Substitutions in a nanobody against tail protein X

The target is tail protein X from Cyanophyceae, in a sequence that may be a single domain of the protein.

Target sequence: MEFTAYQTLQGQRWDAIAQAVYGSPYAYEGIIFANPQYRHLLQLPGGVVLRIPVVAQTEPTIPKELLPPWKR
Starting nanobody sequence: DVQLVESGGGLVQPGGSLRLSCAASGRTSSIYLMGWFRQAPGKEREFVVAITRGGTKFDAVSLEGRFTISRDNAKNTVYLQINSLRPEDTAVYYCASRSEFRRIMRMTTENFDYWGQGTLVTVSS

Predicted structure:
Amino acid sequence: MEFTAYQTLQGQRWDAIAQAVYGSPYAYEGIIFANPQYRHLLQLPGGVVLRIPVVAQTEPTIPKELLPPWKR
Amino acid sequence: DVQLVESGGGLVQPGGSLRLSCAASGRTSSIYLMGWFRQAPGKEREFVVAITRGGTKFDAVSLEGRFTISRDNAKNTVYLQINSLRPEDTAVYYCASRSEFRRIMRMTTENFDYWGQGTLVTVSS
Repeated sequence: MEFTAYQTLQGQRWDAIAQAVYGSPYAYEGIIFANPQYRHLLQLPGGVVLRIPVVAQTEPTIPKELLPPWKR
Repeated sequence: DVQLVESGGGLVQPGGSLRLSCAASGRTSSIYLMGWFRQAPGKEREFVVAITRGGTKFDAVSLEGRFTISRDNAKNTVYLQINSLRPEDTAVYYCASRSEFRRIMRMTTENFDYWGQGTLVTVSS
């Protein structure tokens, strides 16, 4: 699997990172799996370089009605 | 104004191991990323491994984890450990670096600013 390098901003959450790199805030699970040393964090420190999996196409957008209430 | 000097290339037998070194000099405090590419005869230069200043590592999936990068910050040097060498690993290995930060970067030749002159690794059958 090919990876792109992404440098975090202070306090970014995983969904904001997924939005920045994939255009979808829902596609963050693959990013967490590629960076297991940070899997326990809700917010990342700034300046950390993550491994972002390169995908052939963007994942479909999940309708808000199907998301957990705290993600709406 | 970064200079990169590779060393450690040579002739090895299949199944063997080899350690390449790349020493950086000049404006080394600005280096964001250092890594290794290789070019086999008749092929394009391809990405092997890289490491950021903060220690994040990248490797080409096709190399099956046989290539490991490490660094010595005090010496501004990166090392490439090559294990389980195969005849298809025969190539000129190039050290490369990137000094300017970009928030999103792919590991491709156009994203590296400085290059060494290369060191030849030959794996004989």

The structures and the changes in binding described here were all computed, and none of them was measured.

The first trial makes a single substitution in the nanobody's CDR3 loop, I104→H, with residues counted sequentially along each chain. Computed binding goes up by a large margin. The starting nanobody has no dependable modelled placement on the target, so there are no earlier contacts of I104 to compare. With histidine in place, H104 hydrogen-bonds to the target's T4 and packs against its Y6 and V21. A plausible reason is that histidine offers both a polar group for the threonine and a flat ring for the nonpolar surface, where isoleucine offers only bulk. H104 is carried forward into the parent sequence.

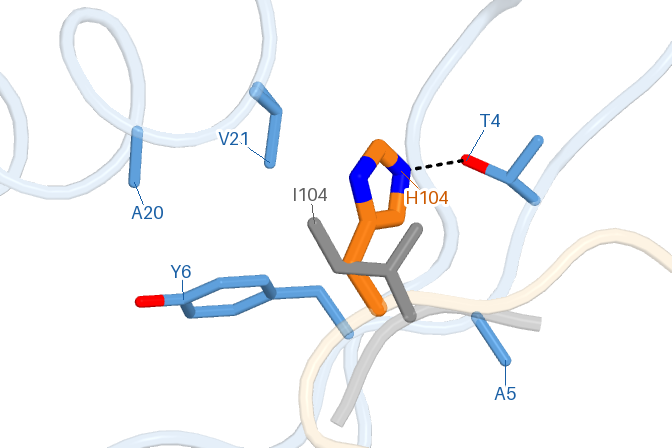
I104→H in close-up, with the old side chain in gray, the new one in orange and target residues, including T4, Y6 and V21, in blue. In every panel, a dashed line is a polar contact in that particular model; the text counts only contacts that most of the models share.

The second trial changes the CDR3 neighbour, R103→M. The variant comes out behind in the prediction. In the parent sequence, R103 packs on the target's Y6 and L9, and its backbone pairs by hydrogen bonding with the backbone of Q7. M103 keeps every one of these contacts, so they do not explain the drop. The loss of arginine's positive charge may contribute, but that is only an inference. R103 stays.

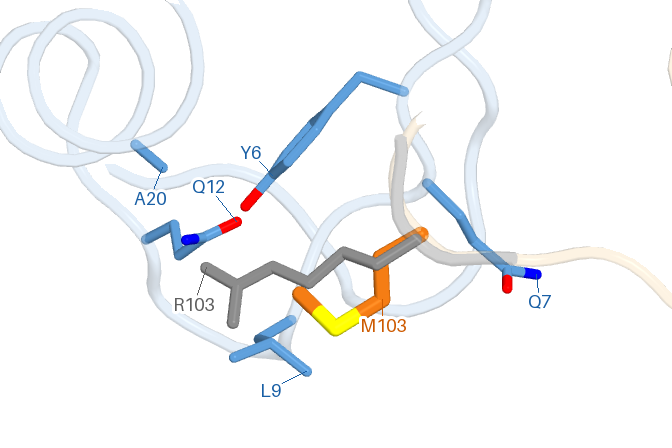
R103→M in close-up, with target residues Y6, Q7 and L9 among those drawn.

The third trial returns to position 104 with H104→R. This one ranks lower than the parent sequence. The histidine's hydrogen bond to T4 disappears, as does its packing on V21, and R104 is left with Y6 alone. Arginine is longer than histidine and always charged, which probably suits the nonpolar V21 poorly. The parent sequence keeps H104.

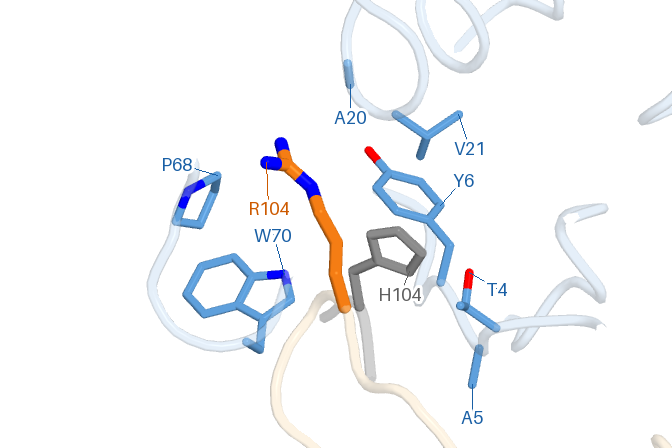
H104→R in close-up, with T4, Y6 and V21 among the target residues drawn.

In the fourth trial the substitution is R106→P, also in CDR3. The variant is much less likely to bind, by the model. R106 forms a salt bridge with the target's E2 and packs on T4, whereas the proline variant has no reliable predicted placement at all. Proline carries no charge to answer E2, and its ring also restricts the backbone, so either effect could be at work. R106 is retained.

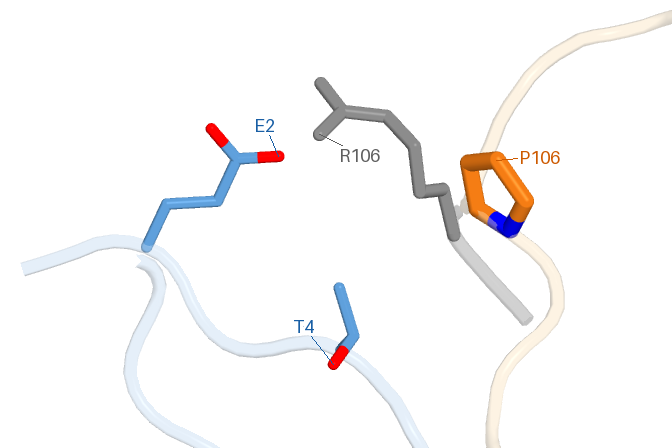
R106→P in close-up, laid onto the earlier design's pose, with target residues E2 and T4.

The fifth trial tests R103→E, which swaps a positive charge for a negative one. It is predicted to destabilize the complex severely. The parent's packing on Y6 and L9 and its backbone pairing with Q7 cannot be traced in the variant, because the model no longer settles on a placement. Together with the earlier methionine result, this suggests that a positive charge is favored at 103, though the contacts listed do not show what the charge answers to.

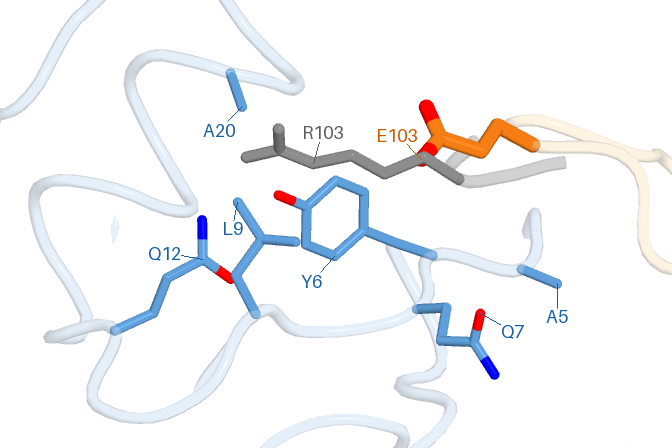
R103→E in close-up, with target residues Y6, Q7 and L9 among those drawn.

The sixth trial is M105→F, in the middle of CDR3. Computed binding goes up. M105 meets the target only through backbone hydrogen bonding with A5. F105 keeps that pairing and adds side-chain packing on A5, a reasonable gain for a large aromatic group beside a small nonpolar residue. Elsewhere, the binder's R106 now packs on the target's W70, while its T56 loses contact with V49. F105 joins the parent sequence.

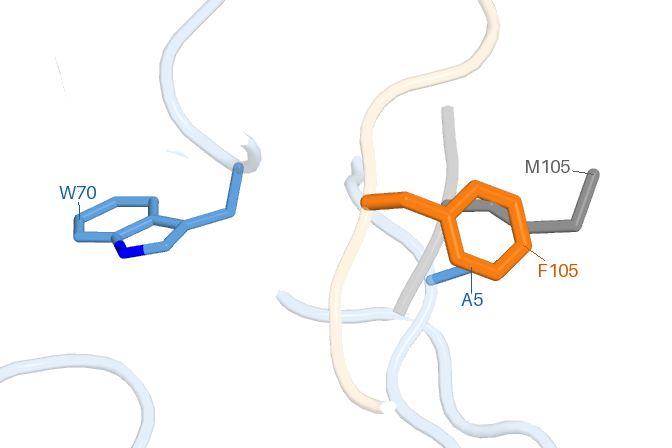
M105→F in close-up, with target residues A5 and W70.

The seventh trial moves to CDR2 with F58→I. The variant is less likely to bind, by the model. F58 packs on the target's F3, A5, V49 and R51, and I58 holds all of these except F3. Losing an aromatic ring next to F3 is a likely cost. The surroundings also change: Y32 gains a hydrogen bond to Q7 and T56 gains one to the backbone of G47, but Y32 and T52 both lose their packing on V49. The parent sequence keeps F58.

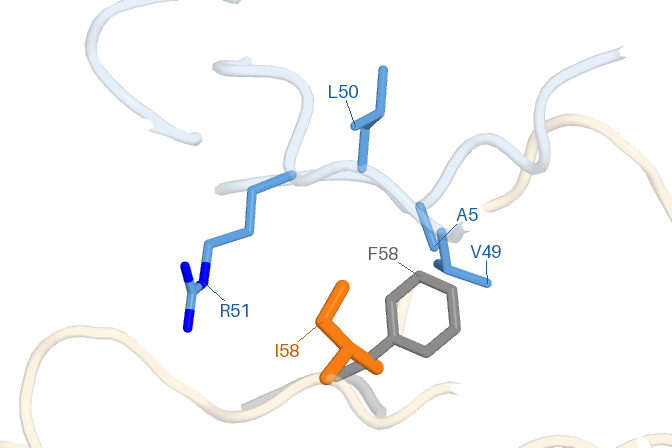
F58→I in close-up, with the old binder laid onto the new pose and target residues A5, V49, L50 and R51 drawn.

The eighth trial puts a still smaller side chain at the same place, F58→V. It too ranks lower than the parent. V58 touches only V49, having lost F3, A5 and R51, and the whole nanobody shifts on the target. The hydrogen bonds from Y32 to Q7 and from T56 to the backbone of G47 appear here as well, evidently without making up the difference. Valine is probably too short to cover this nonpolar patch.

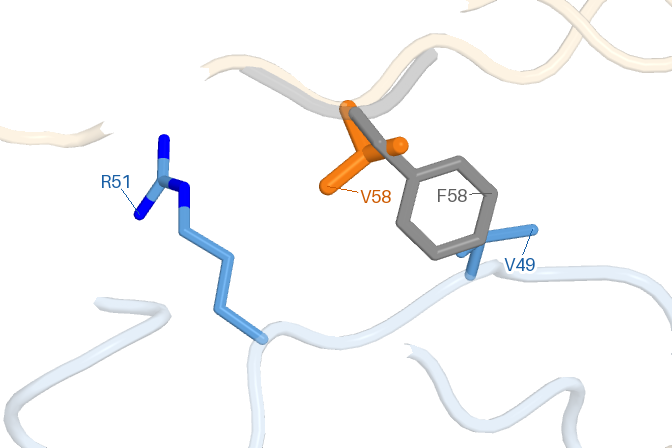
F58→V in close-up, with the old binder laid onto the new pose and target residues V49 and R51.

The ninth trial is R106→Q. Computed binding goes down. In the current parent, R106 makes its salt bridge with E2, packs on W70 and R72, and hydrogen-bonds to the backbone of R72. Q106 retains none of this and packs on T4 instead. Glutamine is polar but uncharged, so it cannot replace the salt bridge, which is also missing from the proline variant.

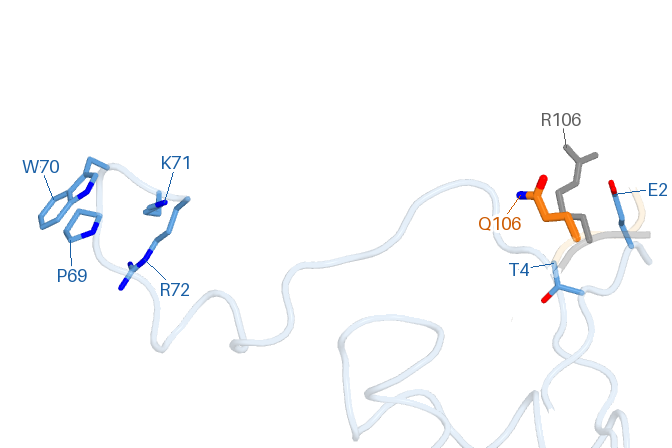
R106→Q in close-up, with E2, T4, W70 and R72 among the target residues drawn.

The tenth trial is H104→V. It falls far behind the parent sequence in the prediction. H104 holds T4 by a hydrogen bond and packs on Y6, V21 and W70, while the valine variant has no trustworthy placement. Valine's side chain cannot form a hydrogen bond, so the link to T4 is the likeliest loss. H104 remains.

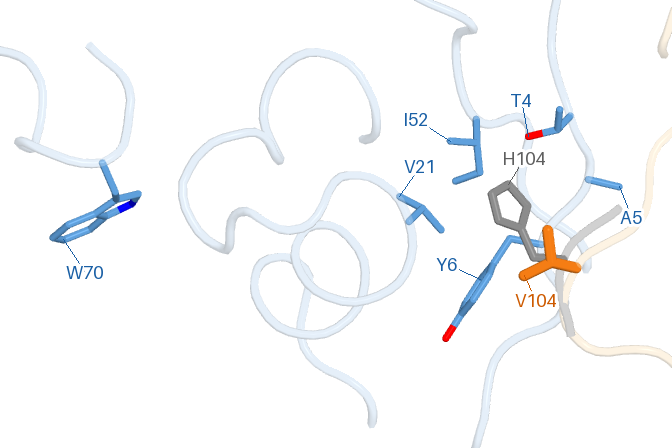
H104→V in close-up, with T4, Y6, V21 and W70 among the target residues drawn.

The eleventh trial, in CDR2, is T56→G, which removes a side chain altogether. The variant is predicted to stabilize the complex. T56 packs on the target's R51, and G56 makes only slight contact with G47 and V49, so the benefit does not come from position 56 directly. Other contacts rearrange: Y32 now hydrogen-bonds to Q7 and packs on it, and F58 reaches T4, while Y32 and T52 leave V49 and V61 leaves M1. Perhaps the smaller residue lets the loop settle differently. G56 is carried forward.

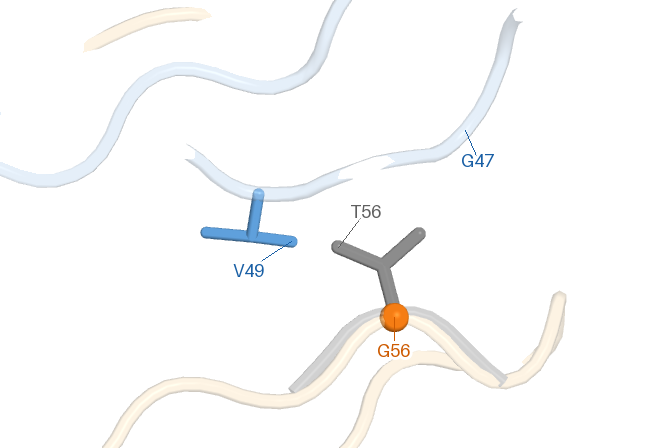
T56→G in close-up, with the old binder laid onto the new pose and target residues G47 and V49.

The twelfth trial is M107→L, at the far end of the CDR3 contact stretch. It comes out behind the parent sequence. Both side chains pack on A5, and F105 even gains packing on the same residue, so the contacts give no explanation for the decline. M107 stays.

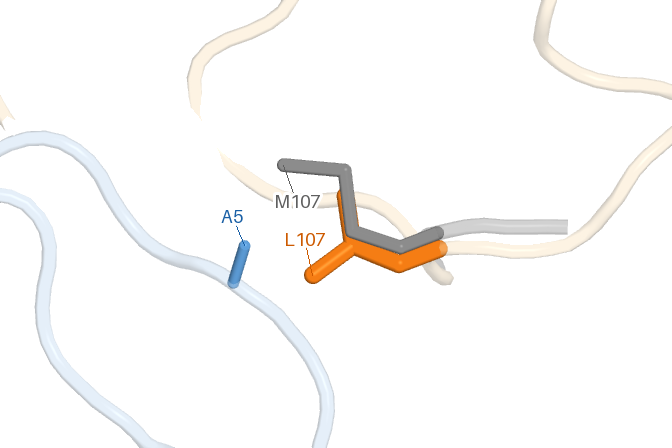
M107→L in close-up, with target residue A5.

The thirteenth trial combines three substitutions, K57→T/F58→I/H104→L. Computed binding drops sharply. T57, like K57, only grazes V49. I58 gives up T4 and L50 but gains F3. L104 still packs on T4, Y6 and V21 but has no hydrogen bond to T4. That missing bond fits the other losses at 104, yet the trial cannot assign blame among the three. None is kept.

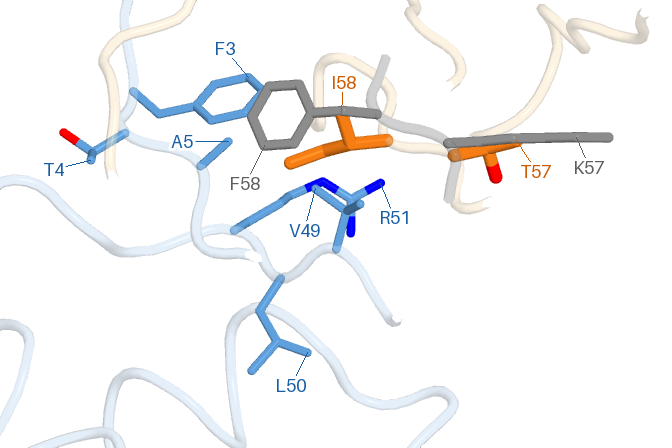
F58→I and K57→T in close-up, with target residues F3, T4, A5, V49, L50 and R51.

The fourteenth trial is Y32→G, in CDR1. The model makes this variant far less likely to bind. Y32 hydrogen-bonds to Q7 and packs on it, while G32 has no lasting contact with the target. T52 picks up some packing on Q7, but apparently not enough to replace an aromatic, polar side chain. Y32 stays.

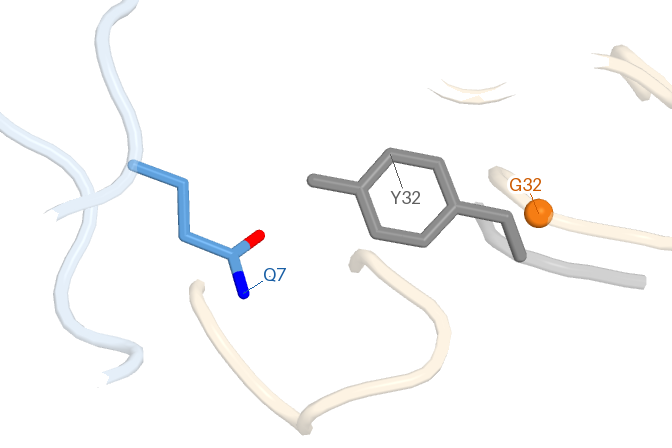
Y32→G in close-up, with target residue Q7.

The fifteenth trial is K57→L, in CDR2. It is predicted to destabilize the complex strongly. K57 makes only marginal contact with V49, and L57 an equally marginal one with R51, so the contacts say little about so large a drop. One possibility is that a greasy side chain with almost nothing to pack on is unfavorable here. K57 is retained.

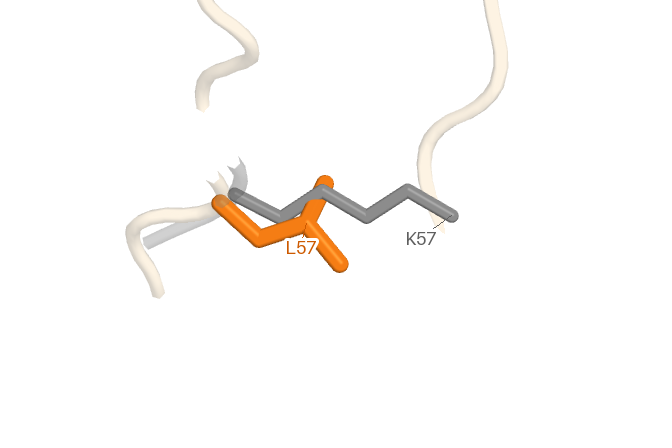
K57→L in close-up, with the old binder laid onto the new pose and no target residue close enough to be drawn.

The sixteenth trial makes three substitutions in CDR2, G54→E/K57→T/F58→I. The variant ranks higher than the parent sequence. G54 has no steady contact, whereas E54 hydrogen-bonds to Q7 and to the backbone of G47 and packs on both residues. T57 still only brushes V49, and I58 keeps A5, V49 and R51 but loses T4 and L50. T52 also gains a hydrogen bond to Q7. The new polar contacts of E54 are a plausible source of the gain, but no variant tests them alone. All three substitutions are carried forward.

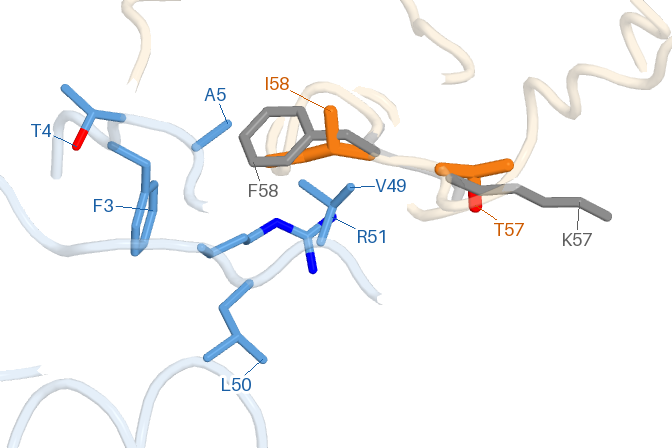
F58→I and K57→T in close-up, with target residues F3, T4, A5, V49, L50 and R51.

This last variant is the overall best, predicted to bind far better than the starting nanobody and with a confident modelled interface. It carries G54→E, T56→G, K57→T, F58→I, I104→H and M105→F.

Final nanobody sequence: DVQLVESGGGLVQPGGSLRLSCAASGRTSSIYLMGWFRQAPGKEREFVVAITREGGTIDAVSLEGRFTISRDNAKNTVYLQINSLRPEDTAVYYCASRSEFRRHFRMTTENFDYWGQGTLVTVSS

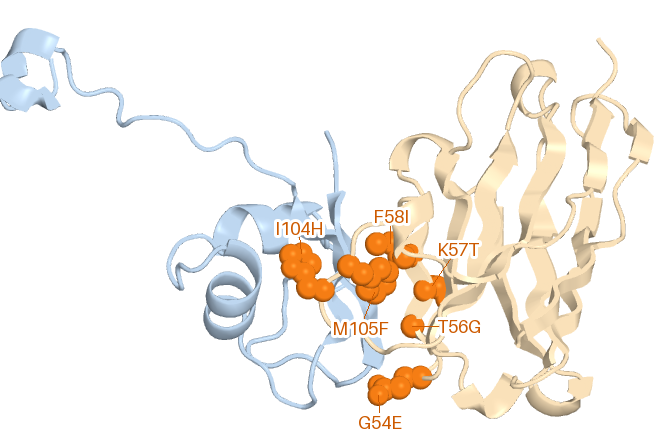
The whole final complex, with the target in pale blue, the binder in pale orange and the side chains that differ from the start as orange spheres.

For this target, the predictions favor a CDR3 that lies along the strand from F3 to T8 and mixes polar and nonpolar side chains. Position 104 wants a histidine that can hydrogen-bond to T4 while packing on Y6 and V21; arginine and valine each fall behind there, as does leucine in a combined trial. Position 106 wants a positive charge to meet E2, and neither proline nor glutamine supplies it. Arginine is also favored at 103, where a negative charge is especially costly. An aromatic at 105 helps cover A5, and methionine is preferred to leucine at 107 for reasons the contacts leave open.

Around Q7, the predictions favor tyrosine at 32, and probably a polar side chain at 54 that also reaches G47. Glycine suits 56. Position 57 is best kept from leucine, while threonine is acceptable in the final combination. Position 58 needs a nonpolar side chain over A5, V49 and R51: phenylalanine beats isoleucine and valine when changed alone, yet isoleucine sits in the best design alongside E54 and T57, so its own contribution remains uncertain.